# Mutating a nanobody against a cupin domain protein

The target was a cupin domain-containing protein from the Terrabacteria group.

Target sequence: MDAPRKIDLMLDSGPERGPVYETDPMQIMRIRLQPGESLPFHKANSNVLLVPLTGTLQFEEESGEKHIVEHGEALEVAFQTPMLVSNPGEELLTFLVLKTPHPKVMGDEG

Starting nanobody: QVQLVESGGGSVQAGGSLRLSCAASGSISSIHLLGWFRQAPGKEREGVAALIRKYEYTYYADSVKGRFTVSLDNAKNTVYLQMNSLKPEDTALYYCAADLSKIVSPFREEYYDYWGQGTQVTVSA

A model of the two together, with the target as the first chain:
């Protein structure tokens, strides 16, 4: 039987975009964006929750409507929604992308 | 079922370089993280660098960031630690370790299932 294990979500080291947790039913990525940075355009490769840990996350819909997501909030984004995510603030944005199911079962490895 | 064998340790003057190797054998497809740890005399063992085998994402302790590089040669099932700009405080017994869980906690030694015997690195002033 496996003991409980901690995940180090706030490491200063590690990739600016990379996995922090993977099981067959889900994947969690950690992403860090400097002030003014944006993710490269892509479509969500699963159903996701965007969960800021520090800083401020901006999500922009194709319509141009913007959503600001702060610490203590999460944003639900459905499969294949354009991921127009940026850091509009003045501090480092660290956020999690909780993907369920794992992207591999959605037919898209990305 | 995983065996790890380190090599490449030795003595070098401050400012020099060494490359450590860790050859993995056995059930290597089960390895998620490959990590390098070190223990200086009288100190606790500490994480130095780590790599996620599948994606080759890398992690570094602050004390070695910019000087050390971890990499993987999948063809040889060997992980390397390139150590540049070595300092006397890098003197330690260096260990290679493997973690089979899918949790990314690269510097928590208690999560690593398999360990090598270590290779000594000595950096003289």
């Amino acid at each position: 039987m496996d003991a409980p294990r901690k995940i180090d979500l706030m490491l200063d080291s590690g990739p600016e975009r990379g996995p922090v947790y993977e099981t067959d039913p889900m994947q969690i990525m950690r992403i860090r964006l400097q002030p003014g940075e944006s993710l490269p355009f892509h479509k969500a490769n699963s159903n996701v929750l965007l969960v800021p840990l520090t800083g401020t996350l901006q999500f922009e819909e194709e319509s141009g409507e913007k959503h600001i997501v702060e610490h203590g909030e999460a944003l639900e984004v459905a499969f294949q929604t354009p991921m127009l995510v940026s850091n509009p603030g003045e501090e480092l944005l660290t956020f999690l992308v909780l993907k369920t199911p794992h992207p591999k079962v959605m037919g898209d490895e990305g | 079922q995983v065996q790890l064998v380190e090599s490449g340790g030795g003595s070098v003057q401050a400012g020099g370089s060494l490359r450590l190797s860790c050859a993995a054998s056995g059930s290597i497809s089960s390895i998620h993280l490959l990590g390098w740890f070190r223990q200086a005399p009288g100190k606790e063992r500490e994480g130095v660098a780590a790599l996620i085998r599948k994606y080759e994402y890398t992690y570094y302790a602050d004390s070695v960031k910019g000087r050390f590089t971890v990499s993987l040669d999948n063809a040889k099932n060997t992980v390397y630690l390139q150590m540049n700009s070595l300092k006397p405080e890098d003197t330690a017994l260096y260990y290679c370790a493997a973690d089979l869980s899918k949790i990314v906690s690269p510097f928590r030694e208690e999560y690593y299932d398999y360990w090598g015997q270590g290779t000594q690195v000595t950096v003289s002033a």

The starting nanobody could not be placed on the target with any confidence. Every structure here was predicted, and every verdict on binding was computed from those structures, not measured. Residues are numbered sequentially along each chain, not by an antibody scheme. Each design was compared with its parent, the best design up to that point, and all mutations were in the nanobody.

Design 1. Histidine was put in place of Tyr59 in CDR2, whose contacts were unknown because the parent had no settled pose. The result was a poorer predicted binder and was dropped. It had no reliable pose either, so no contact could explain the loss.

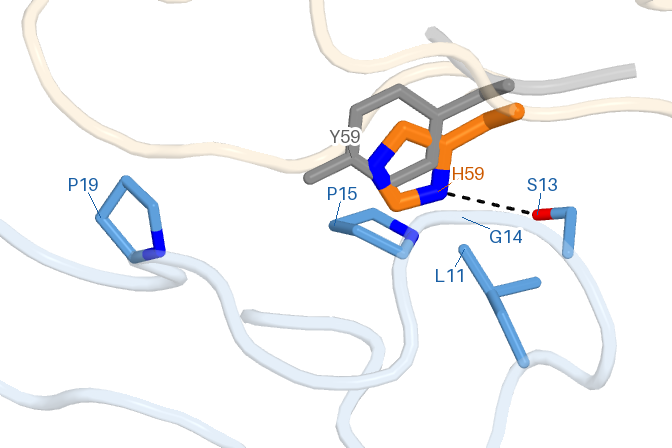
Histidine in place of Tyr59 with target Leu11, Ser13, Gly14, Pro15 and Pro19, showing the old side chain in gray, the new one in orange and the target's residues in blue. Each close-up shows one of several predicted models, with close polar atoms joined by dashes; the discussion ignores those that don't recur across predictions.

Design 2. This design had threonine in place of Tyr57 in CDR2 and leucine in place of Ile103 in CDR3, neither position having known contacts yet. It was a poorer predicted binder, and the parent stayed. The pose remained uncertain, and neither mutation could be singled out.

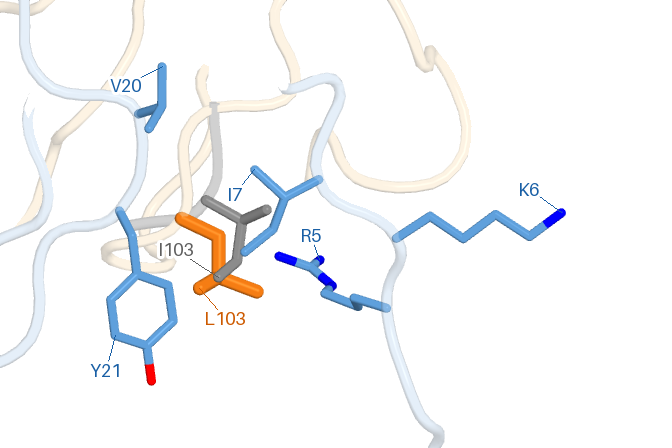
Leucine in place of Ile103, with target Arg5, Lys6, Ile7, Val20 and Tyr21.

Design 3. CDR3 received arginine in place of Leu100 and glutamate in place of Asp113, again with no known contacts to lose. Together they gave a better predicted binder, and both were carried forward. The nanobody now had a credible pose, yet neither new residue touched the target consistently. They may have acted through the loop's shape, but the contacts did not show how.

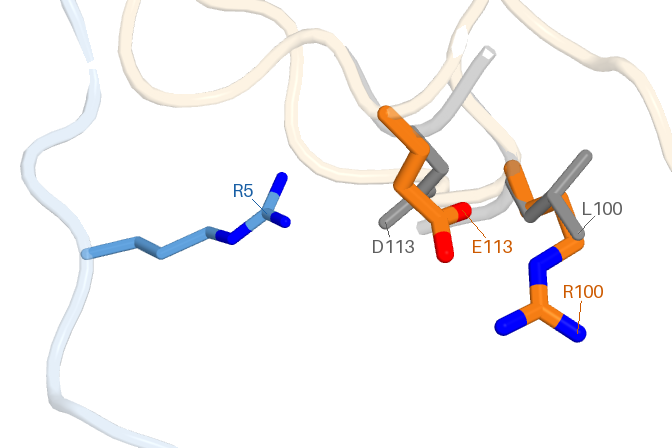
Arginine in place of Leu100 and glutamate in place of Asp113, with target Arg5.

Design 4. Methionine went in place of Phe107 and tyrosine in place of Arg108, both in CDR3. Phe107 had grazed target Leu11, while Arg108 had lain against target Lys6, despite their like charges, and formed a salt bridge with target Asp8. This was a far poorer predicted binder and was discarded. The pose became unreliable, plausibly because tyrosine cannot keep the salt bridge, though the methionine may have contributed.

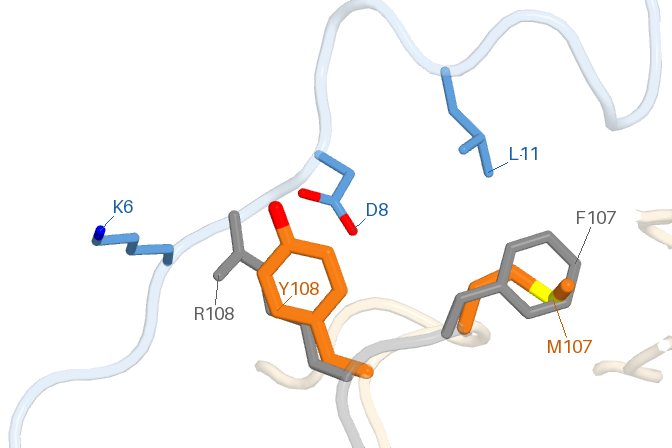
Methionine in place of Phe107 and tyrosine in place of Arg108, laid onto the parent's pose, with target Lys6, Asp8 and Leu11.

Design 5. Tyrosine was tried in place of His32, a CDR1 residue with no consistent target contact. A better predicted binder emerged and became the parent. Tyr32 hydrogen-bonded to target Glu22, and the backbone of nanobody Lys102 gained a hydrogen bond to that same residue's backbone. The longer side chain probably brought a hydroxyl within reach of the carboxylate, helping to seat CDR3 as well.

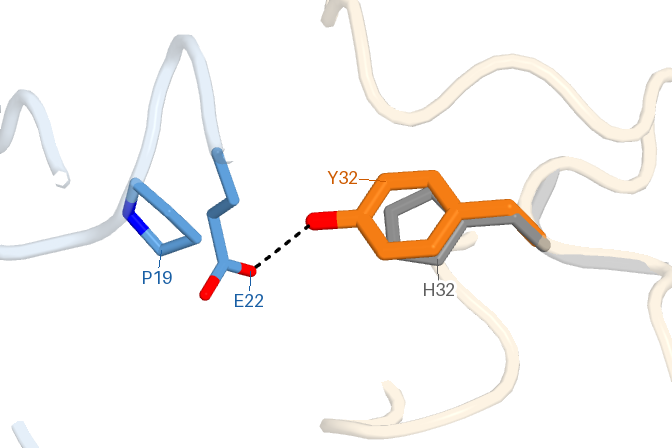
Tyrosine in place of His32, with target Pro19 and Glu22.

Design 6. Leucine in place of Tyr57 was combined with proline in place of Lys102 in CDR3. Tyr57 had rested against target Pro15 and Pro19, and Lys102 against target Glu22, with their backbones hydrogen-bonded. The pair made a better predicted binder and was kept. Leu57 retained only Pro15, while Pro102 preserved the lysine's contacts. Proline may have stiffened the loop in a useful shape, but no added contact explained the gain, and neither mutation was tested alone.

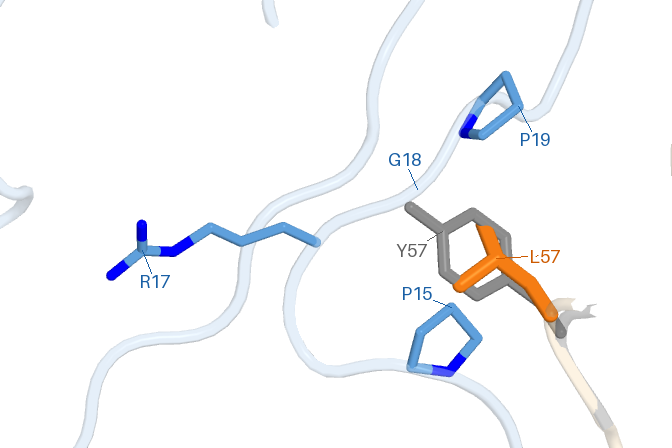
Leucine in place of Tyr57, with target Pro15, Arg17, Gly18 and Pro19.

Design 7. CDR2 took valine in place of Thr58 and phenylalanine in place of Tyr59. Thr58 had brushed target Gly14 and Pro15, and Tyr59 had covered target Leu11, Ser13, Gly14 and Pro15. The design was set aside as a poorer predicted binder. Both positions kept their contacts, leaving the loss unexplained, although each mutation removed a hydroxyl that may have suited this loop.

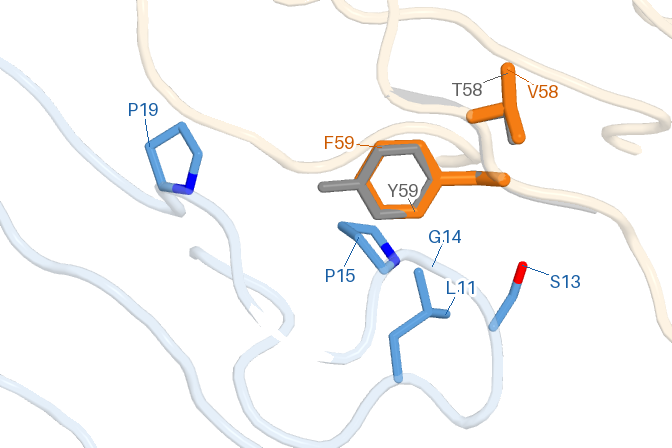
Valine in place of Thr58 and phenylalanine in place of Tyr59, with target Leu11, Ser13, Gly14, Pro15 and Pro19.

Design 8. Arginine was placed in CDR3 in place of Ser105, which had hydrogen-bonded to the backbone of target Lys6. This single mutation produced a far poorer predicted binder and was not kept. No dependable pose remained. A serine so close to the target's backbone probably left little room for a long side chain, and the new positive charge may also have been unwelcome near Lys6.

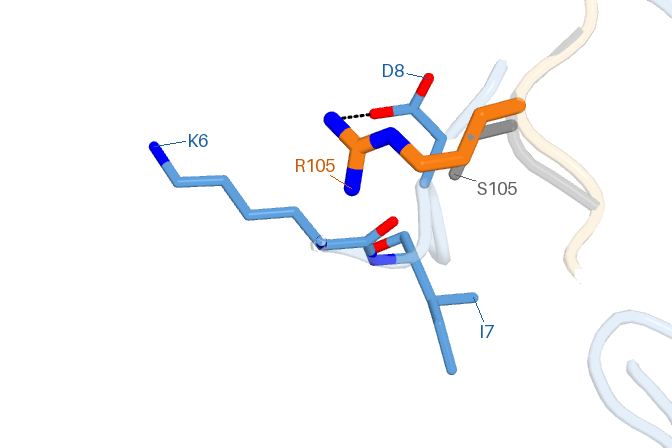
Arginine in place of Ser105, with target Lys6, Ile7 and Asp8.

Design 9. CDR3 was given tyrosine in place of Ser101 and leucine in place of Val104. Ser101 had only just reached target Arg5, while Val104 had sat against target Val20, hydrogen-bonded backbone to backbone. This was a better predicted binder, so it took over as parent. Tyr101 lay against Arg5, and Leu104 kept the Val20 contacts while adding a backbone hydrogen bond with target Asp8. Aromatic rings pair well with arginine, and leucine may have seated the loop more snugly, so either could have helped.

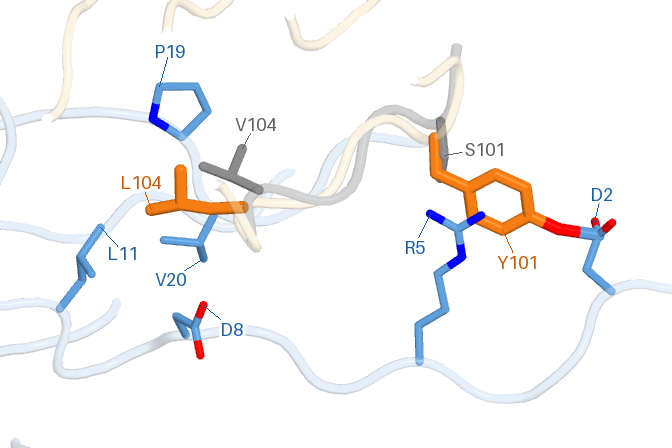
Tyrosine in place of Ser101 and leucine in place of Val104, with target Arg5, Asp8, Leu11 and Val20.

Design 10. Tryptophan in place of Tyr101 came with phenylalanine in place of Tyr111, also in CDR3. Both tyrosines had flanked target Arg5; Tyr111 had also hydrogen-bonded to it through its own backbone, and to the backbone of target Lys6 through its hydroxyl. The outcome was a poorer predicted binder, and neither mutation was retained. Trp101 additionally reached target Met1. Phe111 kept the Arg5 contacts and touched Lys6 but could not hydrogen-bond to it, one plausible cause of the loss.

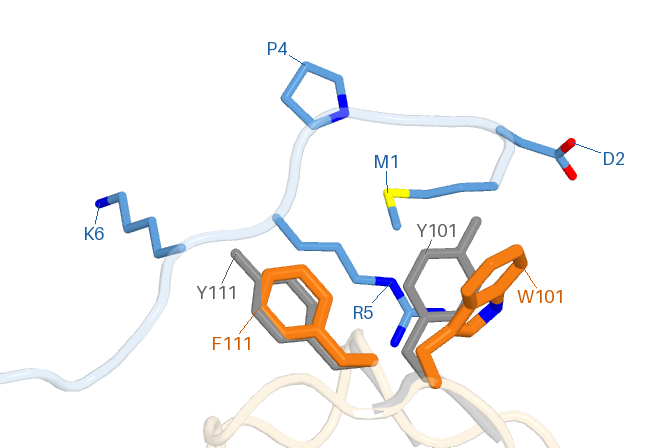
Tryptophan in place of Tyr101 and phenylalanine in place of Tyr111, with target Met1, Arg5 and Lys6.

Design 11. Valine alone went in place of Tyr111, which had engaged target Arg5 and Lys6. It made a poorer predicted binder, leaving the parent unchanged. Only the backbone hydrogen bond to Arg5 survived, suggesting that valine was too short to cover the arginine, besides lacking a hydroxyl for Lys6.

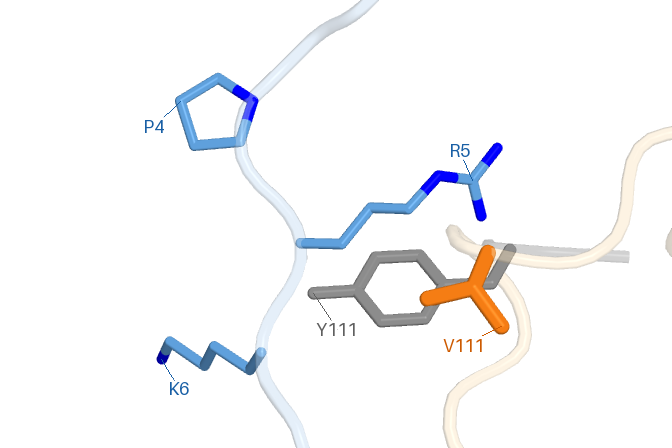
Valine in place of Tyr111, with target Pro4, Arg5 and Lys6.

Design 12. Phenylalanine was put in place of both Leu104 and Tyr111. The leucine had bridged the backbones of target Asp8 and Val20, and the tyrosine had held target Arg5 and Lys6. A far poorer predicted binder resulted and was dropped. Its pose was uncertain, perhaps because added bulk at 104 and the missing hydroxyl at 111 disturbed both parts of CDR3 at once.

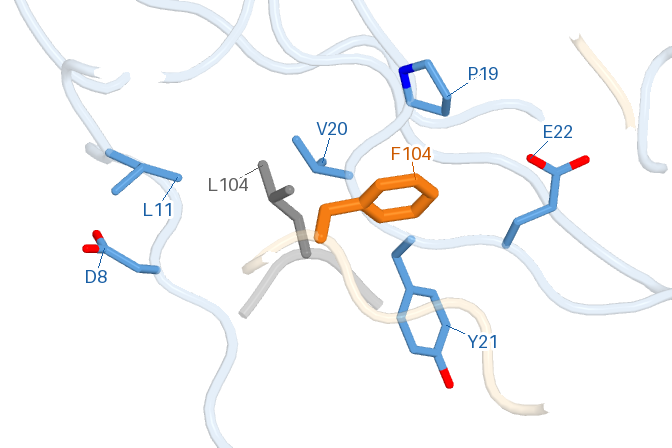
Phenylalanine in place of Leu104, with target Asp8, Leu11, Pro19 and Val20.

Design 13. This design carried proline in place of Leu57, which had touched target Pro15, and threonine in place of Pro106, a CDR3 residue resting on target Leu11. It proved a far poorer predicted binder, and the parent stood. The nanobody could no longer be placed reliably. Adding a proline to one loop and removing one from another could have reshaped either.

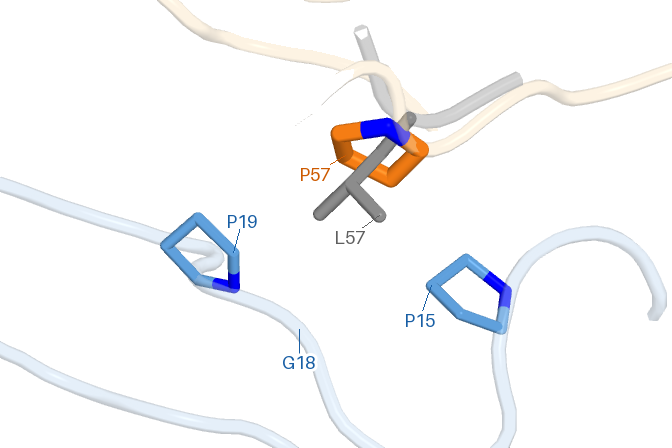
Proline in place of Leu57, laid onto the parent's pose, with target Pro15, Gly18 and Pro19.

Design 14. Glutamate was tried in place of Tyr111, the partner of target Arg5 and Lys6. The design was a far poorer predicted binder and went no further. Glu111 kept the Arg5 contacts and added a salt bridge there, and nanobody Pro106 and Arg108 came to rest against target Asp8, but the hydrogen bond to Lys6 was lost. An exposed ion pair apparently could not replace the ring and hydroxyl, though the contacts did not account for so large a drop.

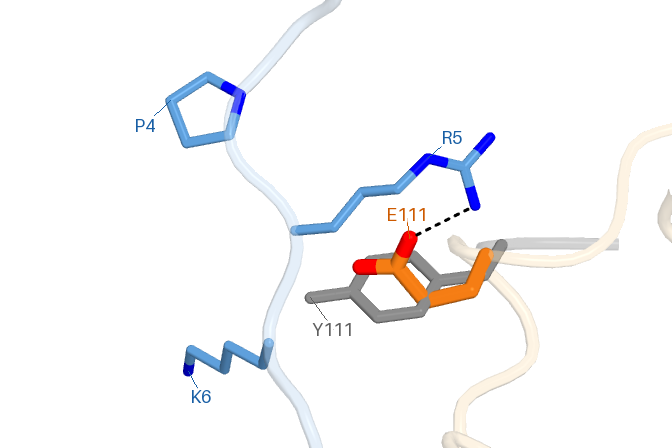
Glutamate in place of Tyr111, with target Pro4, Arg5 and Lys6.

Design 15. Methionine went in place of Leu57, whose contact had been target Pro15. It was about as good a predicted binder as the parent, which was retained. Met57 reached target Gly18 and Pro19 as well as Pro15, but the cost of ordering a more flexible side chain may have offset the wider contact.

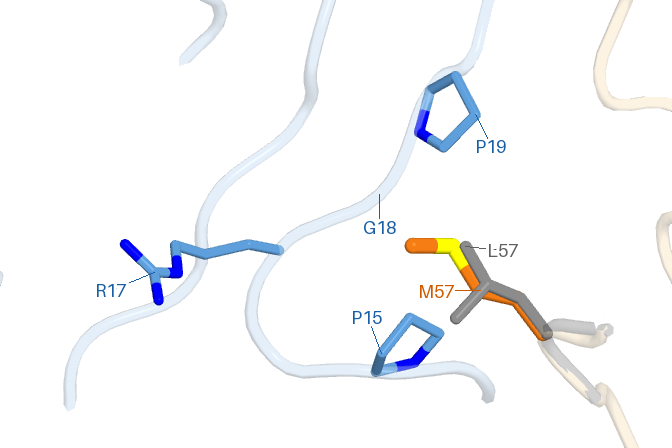
Methionine in place of Leu57, with target Pro15, Arg17, Gly18 and Pro19.

Design 16. Tryptophan was put in place of both Tyr32, which had hydrogen-bonded to target Glu22, and Tyr101, which had lain against target Arg5. The two gave a poorer predicted binder and were discarded. Trp101 still met Arg5, whereas Trp32 traded the Glu22 bond for contact with target Pro19. That lost bond was a likely cause, although Trp101 had also appeared in design 10 and could not be cleared.

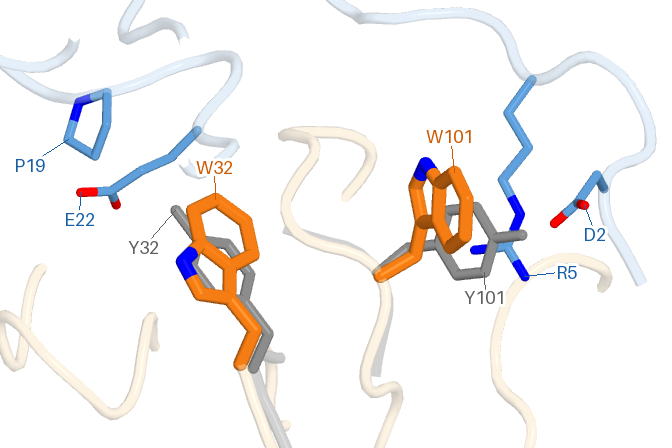
Tryptophan in place of Tyr32 and Tyr101, with target Arg5, Pro19 and Glu22.

Design 17. Valine in place of Ile103 was paired with phenylalanine in place of Leu104. Ile103 had nestled among target Arg5, Ile7 and Tyr21, and Leu104 had bonded to the backbones of target Asp8 and Val20. This was a poorer predicted binder and was not adopted. Val103 lost Arg5, while Phe104 kept the leucine's contacts and spread onto Asp8 and target Leu11. Nanobody Tyr59 lost Leu11, and framework Lys65 gained a hydrogen bond to the backbone of target Asp12. Valine may have underfilled its site, or the new ring may have crowded Tyr59.

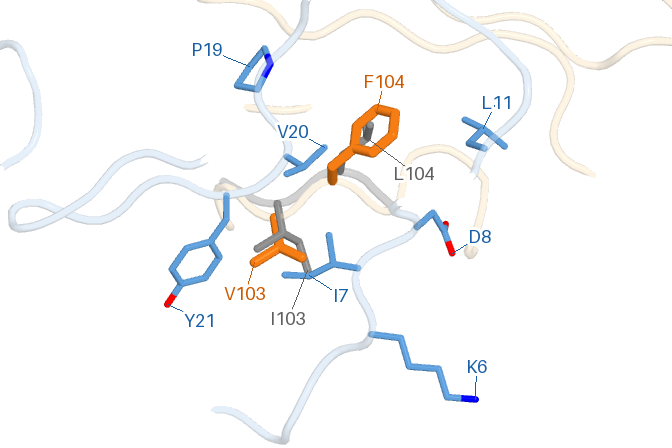
Valine in place of Ile103 and phenylalanine in place of Leu104, with target Ile7, Asp8, Leu11, Val20 and Tyr21.

The best overall was design 9, a far better predicted binder than the start, with a confidently modelled interface. It carried the mutations to Tyr32, Leu57, Arg100, Tyr101, Pro102, Leu104 and Glu113.

Final nanobody: QVQLVESGGGSVQAGGSLRLSCAASGSISSIYLLGWFRQAPGKEREGVAALIRKYELTYYADSVKGRFTVSLDNAKNTVYLQMNSLKPEDTALYYCAADRYPILSPFREEYYEYWGQGTQVTVSA

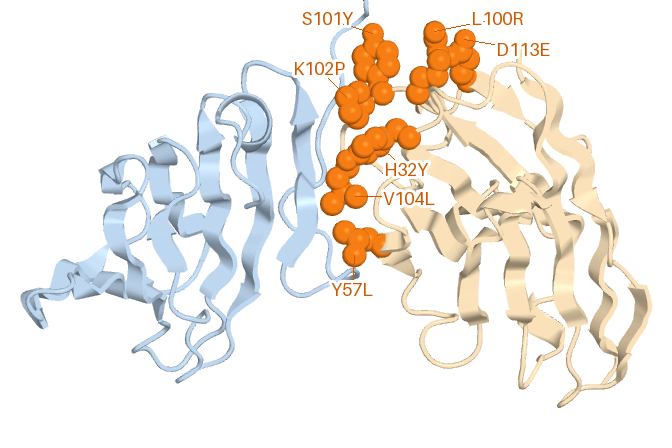
The whole final complex, with the target in pale blue, the nanobody in pale orange and the side chains that differ from the start as orange spheres.

The predictions favored a CDR3 lying between the target's Arg5 to Leu11 loop and its Val20 to Glu22 strand. Nanobody Pro102 and Leu104 supplied backbone hydrogen bonds, Ile103 filled the space by target Ile7 and Tyr21, and Pro106 and Phe107 covered target Leu11. Target Arg5 was best served by tyrosines at 101 and 111, with a salt bridge from Asp99. The backbone of target Lys6 suited a small serine at 105 and a tyrosine hydroxyl at 111, and target Asp8 suited arginine at 108.

Outside CDR3, the models favored polar partners for target Glu22, namely Tyr32, Lys54 and Tyr55. The target's Leu11 to Pro15 loop suited tyrosine at 59, with either leucine or methionine at 57.

The predictions most directly disfavored arginine at 105 and valine or glutamate at 111. Evidence from paired mutations also argued against larger rings at 32, 101 and 104, shortening Ile103, removing the hydroxyls at 58 and 59, proline at 57, and replacing Pro106, Phe107 or Arg108. Extra contacts, even a salt bridge, did not reliably make a better predicted binder, especially when they came at the cost of an existing hydrogen bond.